# Exploring an antibody interface with a DNA ligase BRCT domain

The target is the BRCT domain of DNA ligase from Limosilactobacillus reuteri.

Target sequence: NPDSEWNGRRVVLTGKLTEMTRGEAKSWLENHGAKVTESVSKKTDIVIAGADAGSKLTKAQNLGIDVWNEQQFSQAMKEEQ

Starting antibody Fv, numbered sequentially along each chain: VH: EVKLVESEGGLVQPGSSMKFSCTASGFTISNYDMAWVRQVPGKGLEWVANINSYTGKKDYLDSLKSRFIISRDNAKNILYLQMSSLKSEDTATYYCARLFPPYIFEYWGQGTTLTVSS VL: DIVMTQSQKFMSTSVGDRVSVTCKASQNVDDRFAWYQQKPGQSPKALIYSISNRASGVPDRFTGSGSGTDFTLTINNVQSEDLAYFCQQYYDYTFTFGGGTKLEIK

Predicted complex (target, then binder):
């Protein structure tokens, strides 16, 4: 969706989500124009971190990448509707 | 509807202190990075301070960090800017803003004007 | 600090024209670059992010281009409410804005 705030955003998902699966989150993001990738880099725009997020969250924090928890992501999804 | 409303501005003397508040509606303030940006008459925009939604970390324009404090009251859904030792160069319109990752100023308040004049 | 320079403070134009606003960064900012619009009596509004991605609700008459240090906002079909444009870098945990370019619409 080129008219979405997510269009062109490079997103990494990590940890366990409770309101949706990571596959559902990935599909939603891609349908809104985001690029979902497996590795955190300086080009990453945001990391969405569920429970027990591990090394990807640590890397995002070390690189200064924006991090949202699941509730923040869920609220942003509602705003897009 | 996302809405940000800054408190009333004012005219103060150099050396004074002032505190602006920004009341947020339509969203929970703790979910988003929030910032203050100012616009000096005839000049461009200048980032003042921001607070990170995930870590709570506060960052400031280097020249302002000794005199300005950003804070928030999550229960009241209000963002604050405490300004001390005000100088004439602090005269500006101050905007409250909500950021979208990474660091895009997505929603802005109407702005509030501070005038610092002897 | 990364300095963002908009060398033209004012640009004369007419409704319906095509105008290019430029911005130069003092160092490479990769694609961490955005444009903002400010209409008369209003607060700024995000227009373009990541050099060329339009923000939600922004019409396609606005296009962004450039890379690294040199960036251009192209405005097709200039309208009477188009007023001022500011560039922004957000590279490496910092934010700085350009001085702005104001369109003088005749």
């Amino acid at each position: 969706n080129p008219d979405s705030e997510w269009n062109g955003r490079r997103v990494v998902l990590t940890g366990k989500l409770t309101e949706m699966t990571r596959g559902e989150a990935k599909s939603w993001l891609e349908n809104h124009g985001a690029k979902v990738t497996e590795s955190v880099s300086k080009k990453t725009d945001i990391v969405i971190a569920g429970a027990d997020a591990g090394s990807k969250l640590t890397k995002a924090q070390n690189l200064g990448i924006d991090v949202w928890n699941e509730q923040q992501f869920s609220q942003a999804m509602k705003e897009e509707q | 509807e996302v809405k940000l409303v800054e408190s009333e501005g004012g005219l103060v003397q150099p050396g004074s202190s002032m505190k602006f508040s920004c009341t947020a509606s339509g969203f929970t303030i703790s979910n988003y990075d929030m910032a203050w940006v100012r616009q000096v008459p005839g000049k461009g925009l200048e980032w003042v301070a921001n607070i990170n939604s995930y870590t709570g970390k506060k960052d400031y324009l280097d020249s302002l960090k000794s005199r300005f404090i950003i804070s928030r009251d999550n229960a009241k859904n209000i963002l604050y800017l405490q300004m001390s030792s005000l100088k004439s160069e602090d005269t500006a319109t101050y905007y409250c803003a909500r950021l979208f990752p990474p660091y895009i100023f997505e929603y802005w308040g109407q702005g509030t004007t501070l005038t610092v004049s002897s | 600090d990364i300095v963002m320079t908009q060398s033209q403070k004012f640009m004369s134009t007419s409704v319906g024209d095509r105008v290019s606003v430029t911005c130069k960064a003092s160092q490479n900012v990769d694609d961490r670059f955005a444009w903002y619009q400010q209409k008369p009596g209003q607060s700024p509004k995000a227009l373009i992010y990541s050099i060329s991605n339009r923000a939600s609700g922004v019409p396609d008459r606005f296009t962004g281009s450039g890379s690294g240090t040199d960036f251009t906002l192209t405005i097709n079909n200039v309208q009477s409410e188009d007023l001022a444009y500011f560039c922004q870098q957000y590279y490496d945990y910092t934010f700085t804005f350009g001085g702005g370019t104001k369109l003088e619409i005749k």

Every structure and binding effect here is a computer prediction, not a measurement.

## The heavy-chain loops and their light-chain neighbours

What happens with VH N31Y, Y103F and E106A plus VL Y93Q? Predicted affinity is higher, and this becomes the current lead. VH Y31 keeps the backbone hydrogen bond to target Q72 and adds packing against target Q75. VH F103 trades a hydrogen bond to target G64 for contact with target I65 and a backbone bond to target D66. VH A106 removes a negative charge beside target E5, plausibly easing repulsion, while VL Q93 gives up its predecessor's hydrogen bonds. No single mutation can take the credit.

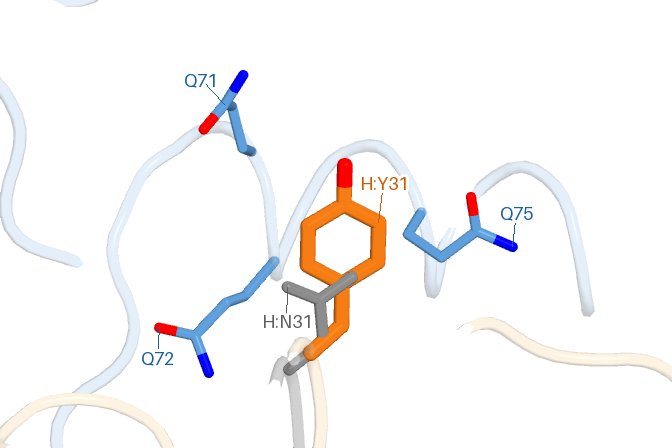
VH N31Y beside target Q71, Q72 and Q75, with the old side chain gray, the new one orange and target residues blue. These views use one predicted model apiece and draw its polar contacts as dashes; some don't hold up in repeat predictions, and the text doesn't count them.

How does this lead respond to VH Y54N, F100W, A106G and Y107Q? Its predicted affinity is far lower, so the mutations are dropped. VH W100 keeps the old contacts and reaches target A76, but VH Q107 lets go of target E5. VH N54 makes hydrogen bonds in place of the ring's packing on target L57, V67, W68 and N69, probably a poor exchange on this largely hydrophobic patch.

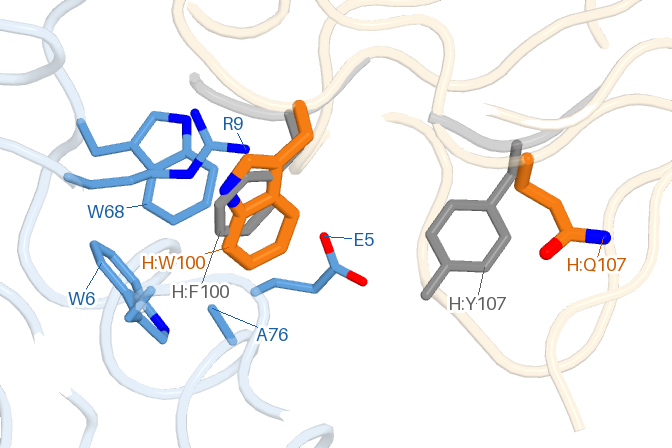
VH F100W and Y107Q with target E5, W6, R9, W68 and A76.

What about VH Y31L and Y54V with VL Y49P and Q93Y? The result is much lower predicted affinity. VH L31 still packs and VL Y93 regains its hydrogen bonds. However, VH V54 seems too short to cover the patch around target V67, and VL P49 loses the tyrosine's bonds to target N7 and R9.

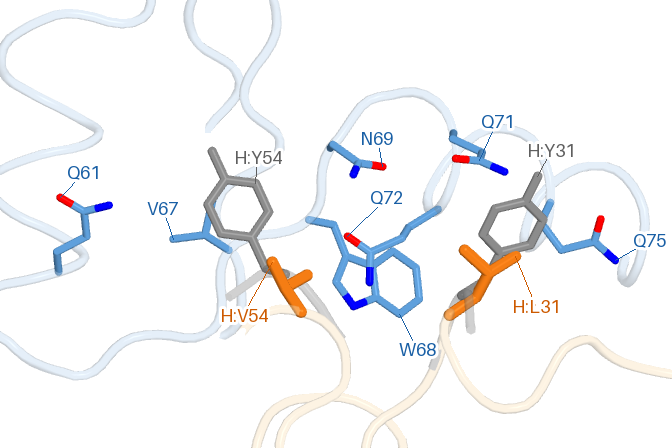
VH Y31L and Y54V near target V67, W68, N69, Q72 and Q75.

Where do VH S53W and F103H with VL R32V and S56Y take the design? Predicted affinity is far lower. The replaced residues made hydrogen bonds, and VL R32 also formed a salt bridge with target D45. The variant cannot be placed reliably on the target, so the cause remains uncertain.

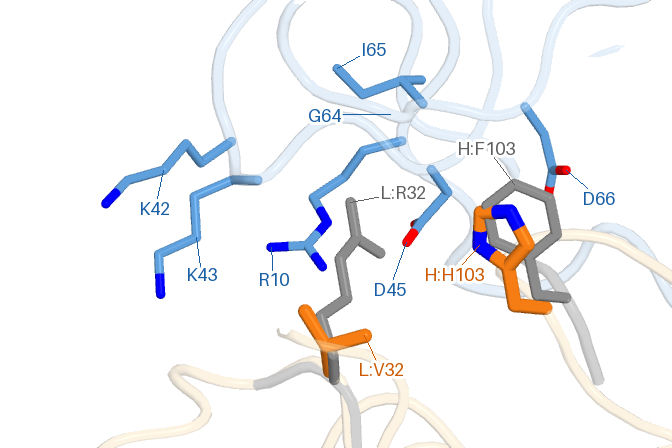
VH F103H and VL R32V with target R10, D45, I65 and D66.

What follows from VH Y54V, P101V and P102Q plus VL Q93T? This step gives much lower predicted affinity. VH V54 again leaves the tyrosine's patch uncovered. VH Q102 finds new hydrogen bonds, but the backbone bonds from VH 101 to target R9 and from VH F103 to target D66 disappear. Proline restricts backbone motion, so the original pair may help shape CDR-H3.

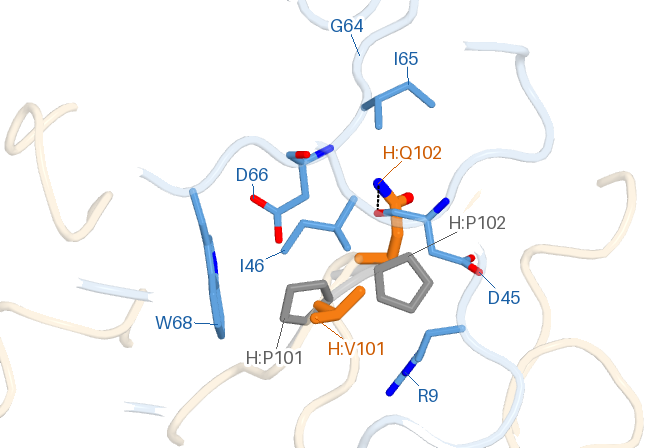
VH P101V and P102Q among target R9, D45, I46, D66 and W68.

## The rings around target W68

How do VH Y54F, F100Y and F103L fare alongside VL S56D? Predicted affinity ends up far lower than the current lead's. VH F54 preserves the tyrosine's packing, which suggests looking elsewhere. VH Y100 no longer rests against target W6 and R9, and VL D56 puts a negative charge next to target E5. Either could contribute.

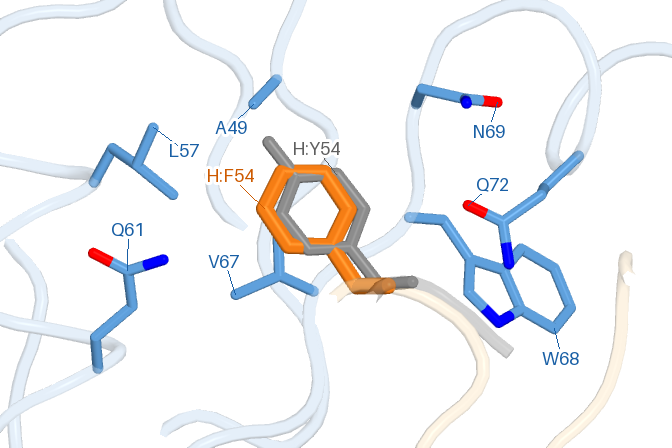
VH Y54F with target L57, V67, W68 and N69.

What if VH Y54F and F100Y come with VH Y32H and S53G instead? Again, predicted affinity is much lower. VH H32 keeps the hydrogen bond to target E79, but VH positions 32, 54 and 100 all stop packing against target W68. VH G53 also lacks the hydroxyl that bonded to target Q72. Retaining rings evidently does not guarantee retaining their contacts.

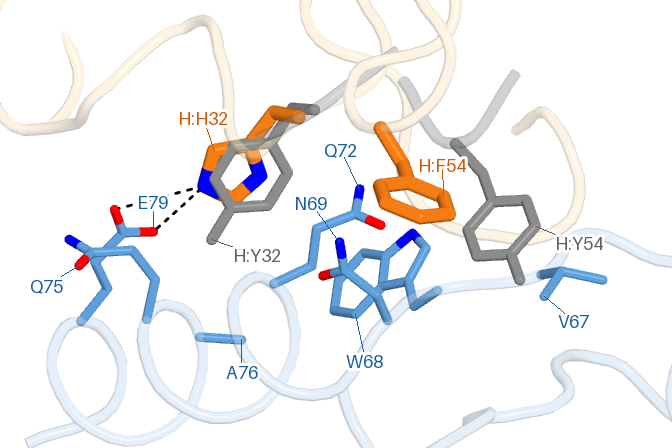
VH Y54F and Y32H around target W68, N69, Q72 and E79.

What do VH Y32M and P102W do together with VL R32T and S56Q? They leave predicted affinity far lower. No dependable binding arrangement emerges, so new contacts cannot be read. Tryptophan may be too bulky where VH P102 sat against target R9 and D45, but that is conjecture.

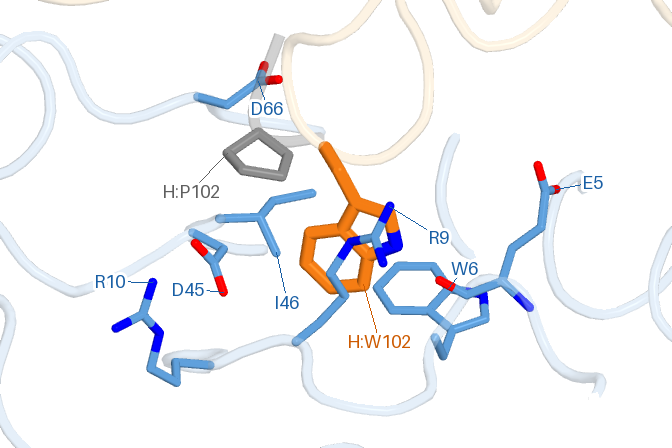
VH P102W, overlaid on the current lead's pose, near target R9, D45, I46 and D66.

And VH Y32F, Y54W, P101G and F103Y? Much lower predicted affinity follows. Without a hydroxyl, VH F32 loses the hydrogen bond to target E79. VH W54 misses target L57, VH G101 only grazes the surface that proline covered, and VH Y103 makes no lasting contact. The first step's design remains the current lead.

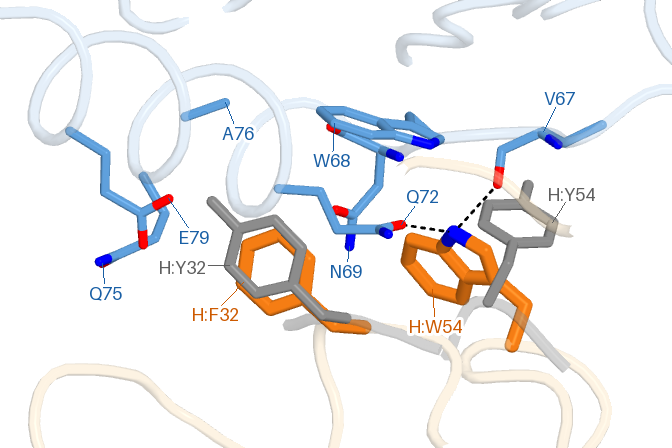
VH Y54W and Y32F beside target V67, W68, Q75 and E79.

## CDR-H1 and the acidic side chains

What is the effect of VH D33N with VL F33L, A55L and D92T? Predicted affinity is higher, and all four mutations carry forward into the current lead. VH D33 sat close to the equally negative target D66, whereas asparagine, similar in size but neutral, hydrogen-bonds to it. That is the likeliest explanation, though it is not tested alone. VL L55 only brushes target R9, and VL L33 and VL T92 make no persistent contact, but they could act indirectly.

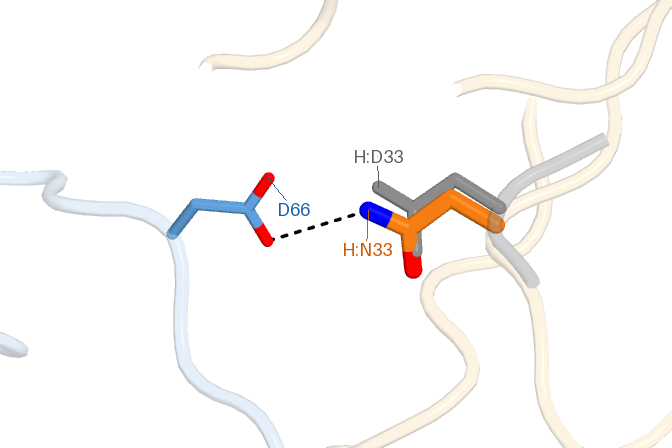
VH D33N next to target D66.

How does the new lead take VH G26L, Y32W and Y107A plus VL D30N? Predicted affinity is about the same, and the lead is kept. VH W32 still lies against target W68 and E79 and reaches target A76, though its hydrogen bond is gone. VH A107 releases target E5, VH S53 loses its bond to target Q72, and VH F100 slips off target W68. These contacts may be dispensable, or the larger ring may compensate.

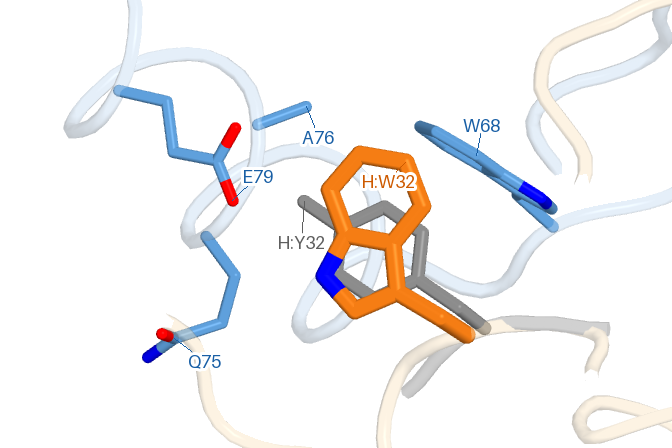
VH Y32W with target W68, Q75, A76 and E79.

## CDR-H3 and the adjoining light-chain loops

What comes of VH F27Y, S53Y and F100H with VL S56H? The combination has lower predicted affinity. The smaller, more polar VH H100 bonds to the backbone of target E5 but stops packing against target R9 and W68. Hydrogen bonds from VH 53 to target Q72 and from VH N33 to target D66 also go. A new bond from VL H56 to target D3 apparently cannot offset these losses.

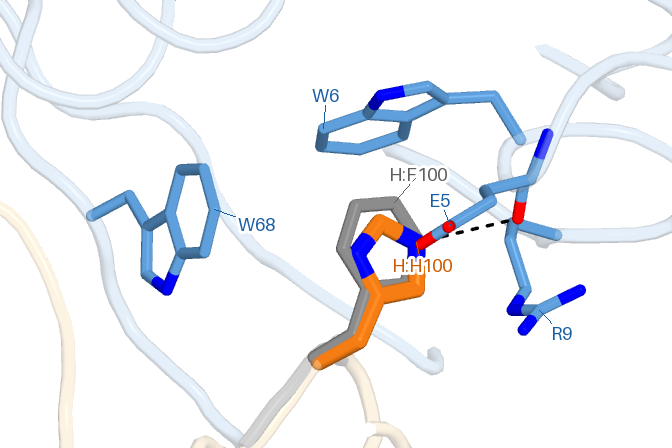
VH F100H among target E5, W6, R9 and W68.

How about VH Y32M, P102A and F103Y plus VL D31E? Predicted affinity comes out lower. VL E31 keeps the salt bridge to target K43, and VH A102 still touches target D45. The cost may lie with VH M32, which loses target E79, or VH Y103, which loses the backbone bond to target D66.

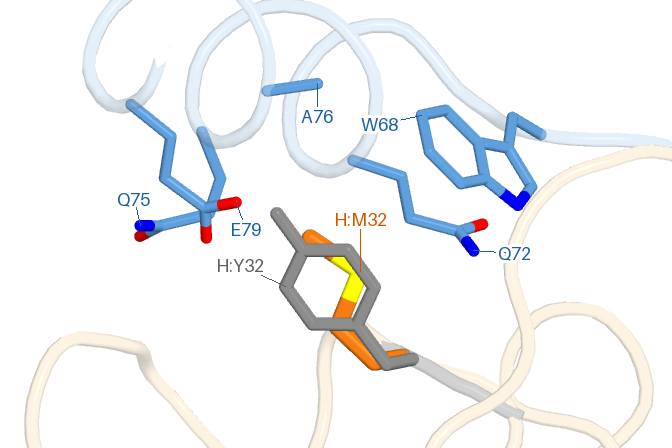
VH Y32M near target W68, Q75 and E79.

What changes with VH F27L and P102K alongside VL S50N and S56R? Predicted affinity is far lower. VH K102 and VL N50 both gain hydrogen bonds, but VH R98 loses its salt bridge to target E79, and VH P101 loses its bond to target R9 and its packing against target W68. This pattern suggests that CDR-H3 shifts unfavorably.

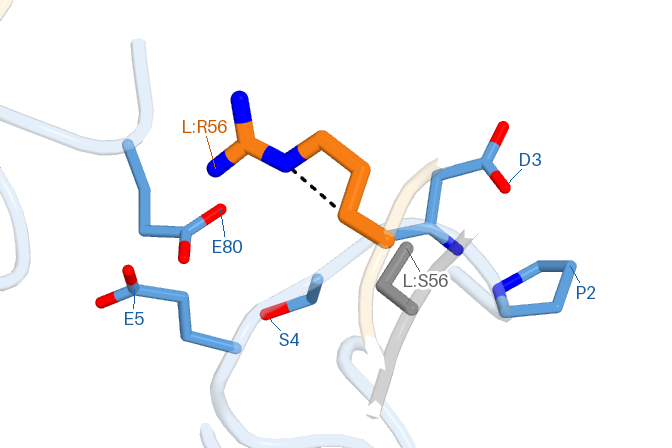
VL S56R beside target P2, D3, S4 and E5.

Where do VH P101L and A106M with VL D31S and L55N leave things? This step yields lower predicted affinity and is not kept. VH L101 packs broadly and retains the backbone bond to target R9, which VL N55 also engages. Those contacts may be outweighed by losing the salt bridge from VL D31 to target K43 and the backbone bond from VH F103 to target D66.

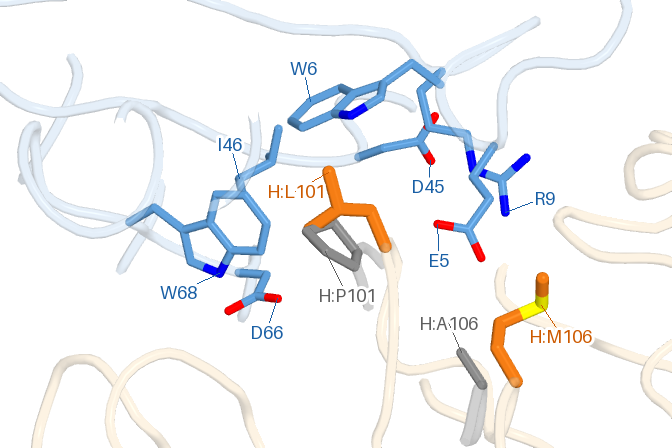
VH P101L and A106M with target E5, W6, R9, I46 and W68.

## The whole interface

The best design combines VH N31Y, D33N, Y103F and E106A with VL F33L, A55L, D92T and Y93Q. Its predicted affinity is far higher than the starting antibody's, and its interface is modelled with confidence.

Final sequences: VH: EVKLVESEGGLVQPGSSMKFSCTASGFTISYYNMAWVRQVPGKGLEWVANINSYTGKKDYLDSLKSRFIISRDNAKNILYLQMSSLKSEDTATYYCARLFPPFIFAYWGQGTTLTVSS VL: DIVMTQSQKFMSTSVGDRVSVTCKASQNVDDRLAWYQQKPGQSPKALIYSISNRLSGVPDRFTGSGSGTDFTLTINNVQSEDLAYFCQQYYTQTFTFGGGTKLEIK

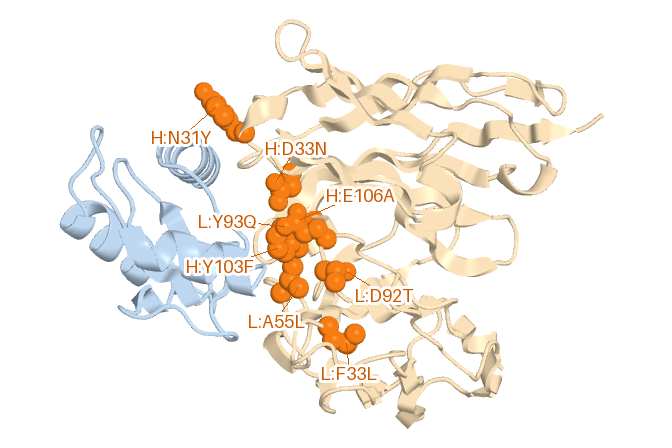
The final complex, with the target pale blue, the binder pale orange and side chains that differ from the start as orange spheres.

What does this target want? Because mutations always come in groups, each preference is an inference. The predictions favor aromatic packing around target W68 from VH Y32, Y54 and F100, with VH Y31 extending across target Q71, Q72 and Q75. They also favor prolines at VH 101 and 102 and phenylalanine at VH 103, a loop whose backbone bonds to target R9 and D66.

Around that core, the predictions favor complementary charges: VH R98 opposite target E79, and VL D31 opposite target K43. VL Y49 supplies a ring and hydroxyl for target R9, while neutral residues suit VH 33 and 106. They argue against acids beside target E5 or D66, small side chains at VH 54, and new contacts bought by disturbing CDR-H3.